# Fitting a nanobody to a helical face of KaiA

The site on KaiA poses a problem of mixed chemistry. Its helices present leucine, phenylalanine and valine side chains among charged ones, mostly glutamates, with a polar loop alongside. A binder has to cover the nonpolar surface without leaving those polar groups short of partners.

KaiA is an oscillator protein of the cyanobacterial circadian clock, and this sequence, from Hyellaceae, may represent one domain of it. The binder is a 125-residue nanobody. Every structure and binding effect described here is a computed estimate, with no measurement behind it.

Target sequence: MPEFVPEDRANREKFKQNRLNSKLKERLGYSGIYSQRNYQQFFEQLSSLEQEKLLQEFKIAYYQIITDYFNDENLINEQIDRFVETAFFVNLPVDKVVKIHMELVDDLSRKLKLEGIQPDFLSDYRLALIDVIAHLGEMYRSVVKETCLISNLAS

Starting nanobody: QVQLVESGGGSVQAGGSLRLSCAASGNTDSISVMGWFRQGPGKEREGVASIKTSTGRIYYTDSVKGRFTISQDNAKNTIYLQMNSLKPEDTAMYFCAGVRRNLPATVFETLYNYWGRGTQVTVSS

Numbering runs sequentially along each chain and follows no antibody scheme. In the starting model, the binder's CDR3 loop makes most of the contacts, while CDR2 lies near target R82 and E85. Each step is made on, and compared with, the best design so far, called the reference.

## Step 1: R100A and F108W

With R100A and F108W in CDR3, predicted binding is far weaker. Binder R100 has no steady target contact in the reference, whereas F108 nestles among target L54, E57, F58, A61 and T86. The variant cannot be placed reliably on KaiA. Tryptophan may be too large for that space, but losing the arginine could also disturb the loop.

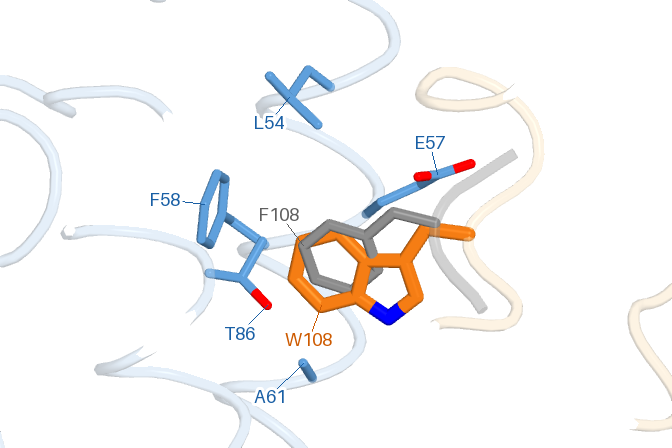
F108W with target L54, E57, F58, A61 and T86, showing the old side chain in gray, the new one in orange and target residues in blue. These views use one predicted model apiece and draw its polar contacts as dashes; only those that persist from model to model count as bonds in the text.

## Step 2: R57K

The CDR2 substitution R57K scores about level with the reference and is not adopted. Binder R57 forms a salt bridge with target E85 but also sits close to the like charge of R82. Lysine keeps the positive charge and holds no steady contact. Perhaps the lost attraction and the relieved repulsion cancel, or neither matters much.

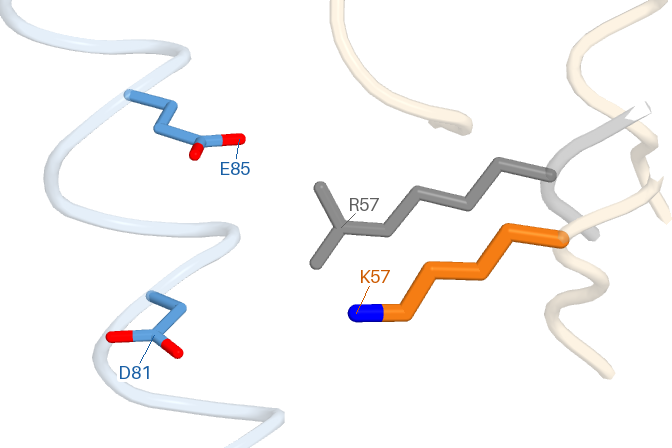
R57K with target D81 and E85.

## Step 3: F108H

F108H, made alone, scores far below the reference. The binder's phenyl ring normally lies against target L54, F58 and their neighbours, and with histidine there is no dependable model of the complex. A smaller, more polar ring probably covers this surface poorly and buries nitrogens that need hydrogen-bond partners.

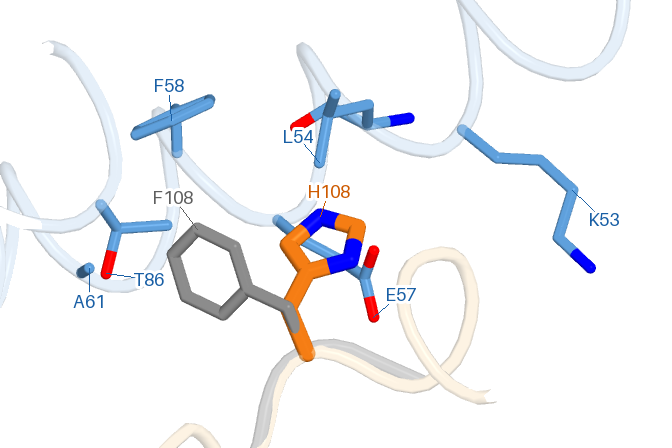
F108H, laid onto the reference's pose, with target K53, L54, E57, F58, A61 and T86.

## Step 4: P104L and T110E

Pairing P104L with T110E in CDR3 weakens predicted binding sharply. Binder P104 rests against target E85 and F89, while T110 touches E50 and L54 and hydrogen-bonds to E57 through both backbone and side chain. The variant's placement is uncertain. Leucine removes proline's backbone constraint, and glutamate brings negative charge between two acidic residues, so either could be responsible.

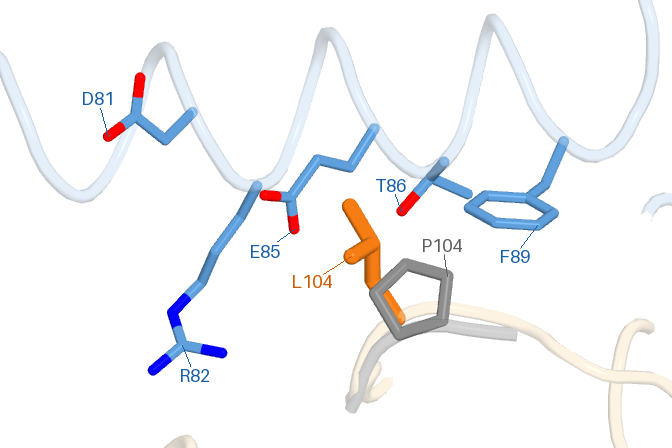
P104L, laid onto the reference's pose, with target D81, R82, E85, T86 and F89.

## Step 5: F108M and L111I

The variant carrying F108M and L111I falls far below the reference. Binder F108 and L111 share target L54, with L111 also reaching V90, and no trustworthy arrangement emerges once both change. Both replacements are hydrophobic, which suggests that nonpolar character alone is insufficient at one or both positions.

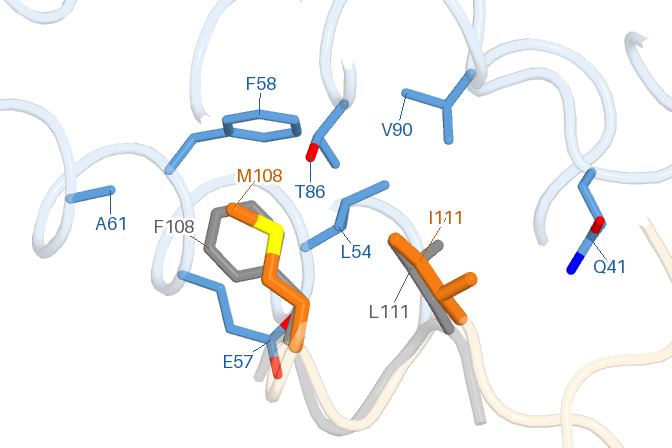
F108M and L111I with target Q41, L54, E57, F58, A61, T86 and V90.

## Step 6: L111I

For L111I by itself, predicted binding is much weaker. The leucine's contacts with target L54 and V90 give way to an unresolved interface. Isoleucine is the same size but branches next to the backbone, which may spoil the fit or the loop's conformation. This substitution could account for step 5, leaving the effect of F108M unknown.

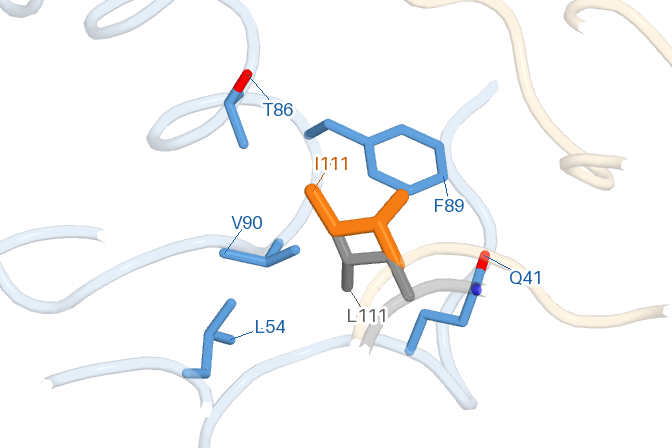
L111I with target Q41, L54, T86, F89 and V90.

## Step 7: L103Y and P104F

Placing aromatics side by side in CDR3, with L103Y and P104F, gives a score far below the reference. Both original binder residues lean on target F89, and P104 also meets E85. The variant settles into no convincing position. Two large rings may crowd this patch, or the loop may need its proline to hold its shape.

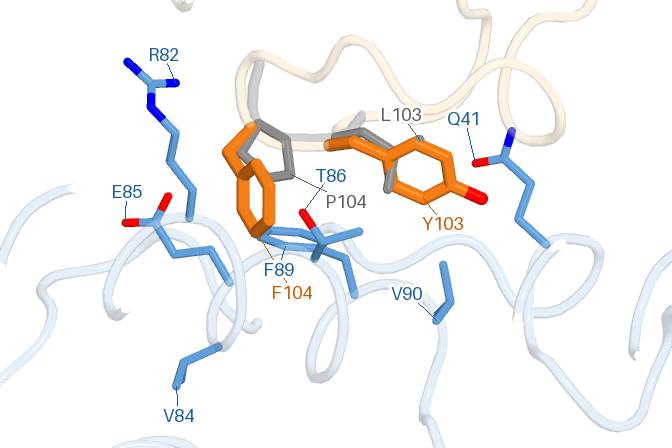
L103Y and P104F, laid onto the reference's pose, with target Q41, R82, V84, E85, T86, F89 and V90.

## Step 8: N102G and E109D

Predicted binding is far weaker after the CDR3 substitutions N102G and E109D. Binder N102 hydrogen-bonds to target Q36, and the backbone of E109 bonds to E57. Neither interaction can be followed in the poorly defined variant complex. Glycine removes the amide and loosens the chain, while aspartate shortens the acid's reach, and their effects cannot be separated.

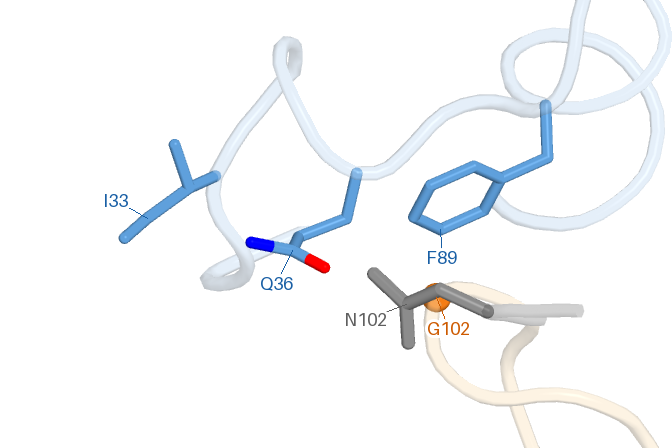
N102G with target I33, Q36 and F89.

## Step 9: P104L and F108M

Together, P104L and F108M score well below the reference, a large loss. They alter the binder's contacts with two target patches, E85 and F89 for the proline and the surface around L54 and F58 for the phenylalanine. No reliable binding mode is found. Two rings become flexible chains, plausibly leaving CDR3 less well shaped for the helices.

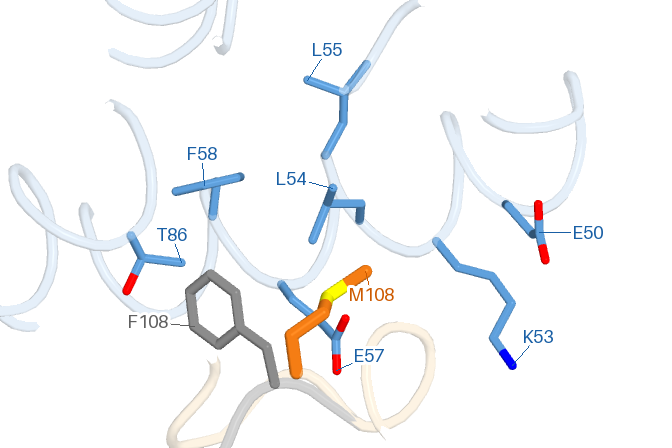
F108M, laid onto the reference's pose, with target E50, K53, L54, L55, E57, F58 and T86.

## Step 10: L103Y and T110H

Combining L103Y with T110H makes predicted binding much weaker. In the reference, binder L103 touches target F89 and the small T110 side chain hydrogen-bonds to E57. The variant's orientation is left in doubt. Histidine may be unable to reproduce threonine's bond, or tyrosine's hydroxyl may lack a partner, but neither is tested alone.

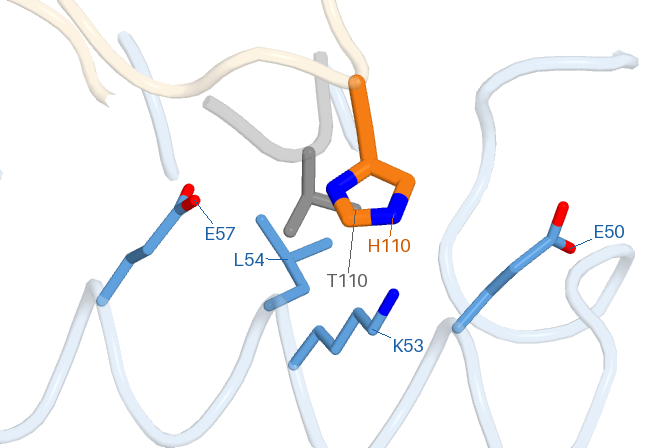
T110H with target E50, K53, L54 and E57.

## Step 11: Y59F and P104L

Y59F in CDR2, joined with P104L, scores far below the reference. Binder Y59 lies along target R82, and phenylalanine removes only its hydroxyl, yet the complex is no longer modelled with confidence. Every variant lacking P104 has fared badly, which casts suspicion on the proline's removal, though each carries a second substitution.

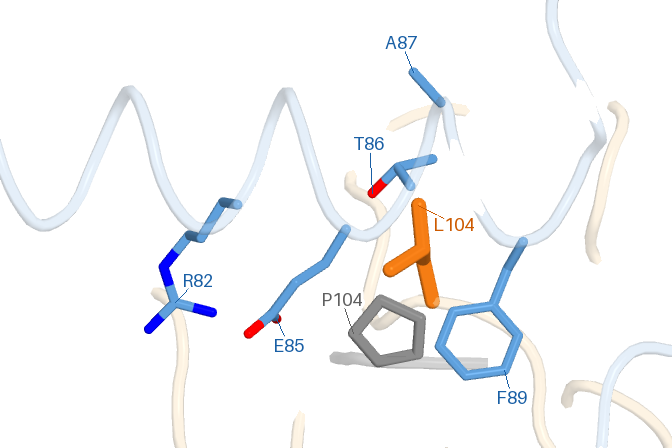
P104L, laid onto the reference's pose, with target R82, E85, T86, A87 and F89.

## Step 12: N102I and L111Q

With N102I and L111Q, predicted binding is again far weaker. The binder trades its polar partner for target Q36 for a hydrocarbon, and its nonpolar partner for L54 and V90 for an amide. No clear docking results. Both look chemically mismatched, and step 6 already suggests that position 111 needs leucine's particular shape.

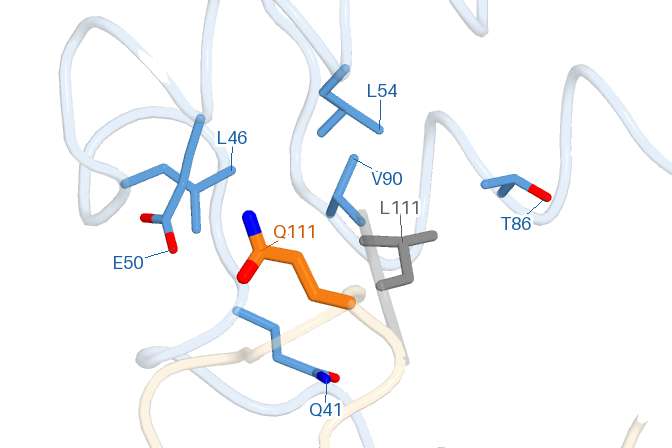
L111Q, laid onto the reference's pose, with target Q41, L46, E50, L54, T86 and V90.

## Step 13: R57Y and N102V

A design with R57Y and N102V lands far below the reference. Tyrosine cannot make the binder's salt bridge to target E85, valine cannot make a side-chain hydrogen bond to Q36, and the new interface is indeterminate. Since the bridge is lost without penalty in step 2, the missing asparagine or tyrosine's bulk is the likelier cause.

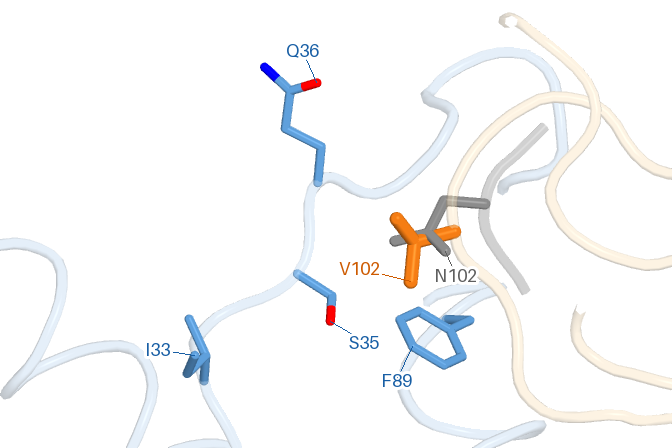
N102V with target I33, S35, Q36 and F89.

## Step 14: T53I and Y59Q

The CDR2 substitutions T53I and Y59Q make predicted binding stronger, and this design becomes the reference. Binder position 53 has no steady target contact before or after. Q59 lies against target R82 as tyrosine did, so that contact needs no aromatic ring. Elsewhere, binder E109 gains a salt bridge with target K53. The bridge may help, but the contacts do not reveal how it arises or which substitution matters.

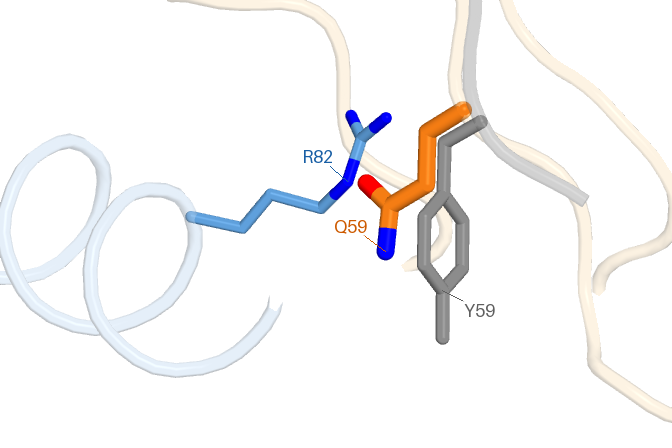
Y59Q with target R82.

## Step 15: R101N

R101N, in CDR3, scores above the new reference and is carried forward. Binder R101 lies against target N38 and Q41 and hydrogen-bonds to Q40. Asparagine gives up the Q40 bond but hydrogen-bonds to both N38 and Q41 while staying in close contact with them. A short amide that can both donate and accept seems well matched to these target amides.

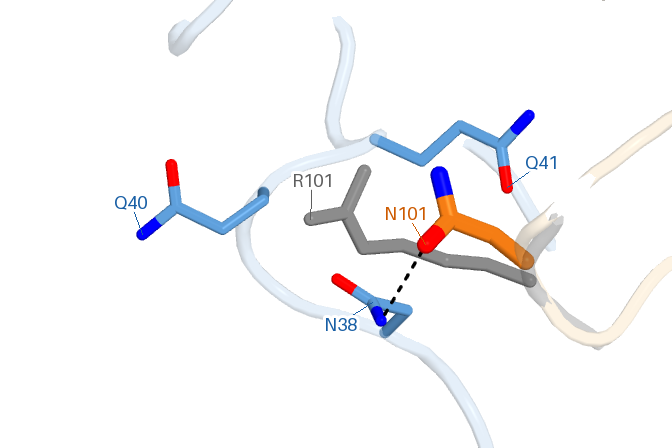
R101N with target N38, Q40 and Q41.

## Step 16: R57K and L103F

Adding R57K and L103F yields stronger predicted binding, and both enter the reference. Binder R57 by now only grazes target E85, and K57 has no steady contact. Binder L103 touches target Q41 and F89, whereas F103 extends to T86 and V90 as well. That wider coverage is the likelier source of the gain, although R57K was neutral only in an earlier design. Unlike the tyrosine tried here, phenylalanine has no hydroxyl to accommodate, and it comes with P104 and T110 intact.

Other contacts shift too. The backbone of binder R100 gains a hydrogen bond to target Q41, and E109 settles against target K53. Binder N101 loses its bond to N38 and its close contact with Q41, I58 loses a backbone bond to R82, and framework K65 approaches the like charge of R82.

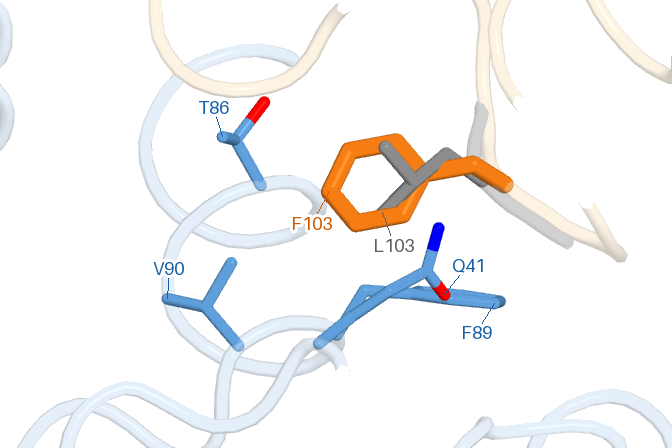
L103F with target Q41, T86, F89 and V90.

## Step 17: N101I and V107A

The CDR3 pair N101I and V107A scores far below the reference and is set aside. Binder N101 only brushes target N38 and Q41 at this point, and V107 makes slight contact with E57, yet the variant has no credible placement. Such light contacts do not explain so large a loss, and a change in loop shape is one possibility.

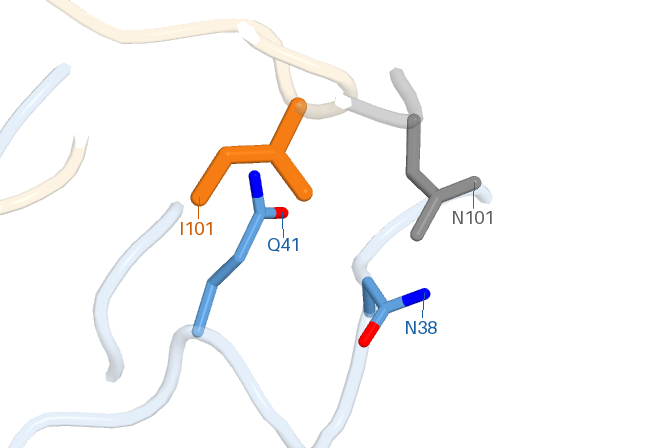
N101I, laid onto the reference's pose, with target N38 and Q41.

## The resulting design

The best design is that of step 16, carrying T53I, R57K, Y59Q, R101N and L103F. It scores far above the starting nanobody, and its interface is predicted with confidence.

Final nanobody: QVQLVESGGGSVQAGGSLRLSCAASGNTDSISVMGWFRQGPGKEREGVASIKISTGKIQYTDSVKGRFTISQDNAKNTIYLQMNSLKPEDTAMYFCAGVRNNFPATVFETLYNYWGRGTQVTVSS

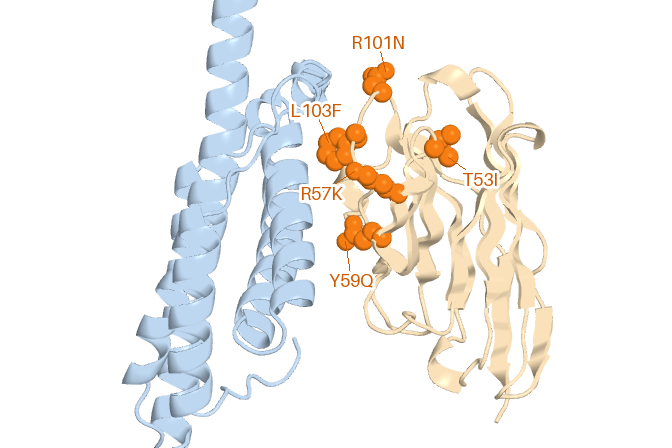
The whole final complex, with KaiA in pale blue, the nanobody in pale orange and the side chains that differ from the start as orange spheres.

## What this face of KaiA asks of a binder

The predictions favor a CDR3 with closely fitted nonpolar side chains. The firmest evidence is for binder F108, against target L54, F58 and A61, and L111, against L54, since a single substitution at either causes a large predicted loss. Phenylalanine at 103 covers target T86, F89 and V90, with P104 beside it on E85 and F89, though support for both comes from paired substitutions.

Around this core, the models favor compact polar residues: T110 bonding to target E57, N102 to the backbone of Q36, and asparagine over arginine at 101, near N38 and Q41. Binder E109 pairs with target K53 while its backbone holds E57. CDR2 appears more tolerant, accepting lysine at 57 and glutamine at 59. In the framework, binder D62 and K65 remain near the like charges of target D68 and R82, and neither position has been varied.

The predictions argue against histidine at 108 and even the seemingly conservative isoleucine at 111. With less certainty, they also discourage removing P104, replacing N102, putting an acidic or bulky residue at 110, and introducing tyrosine at 103.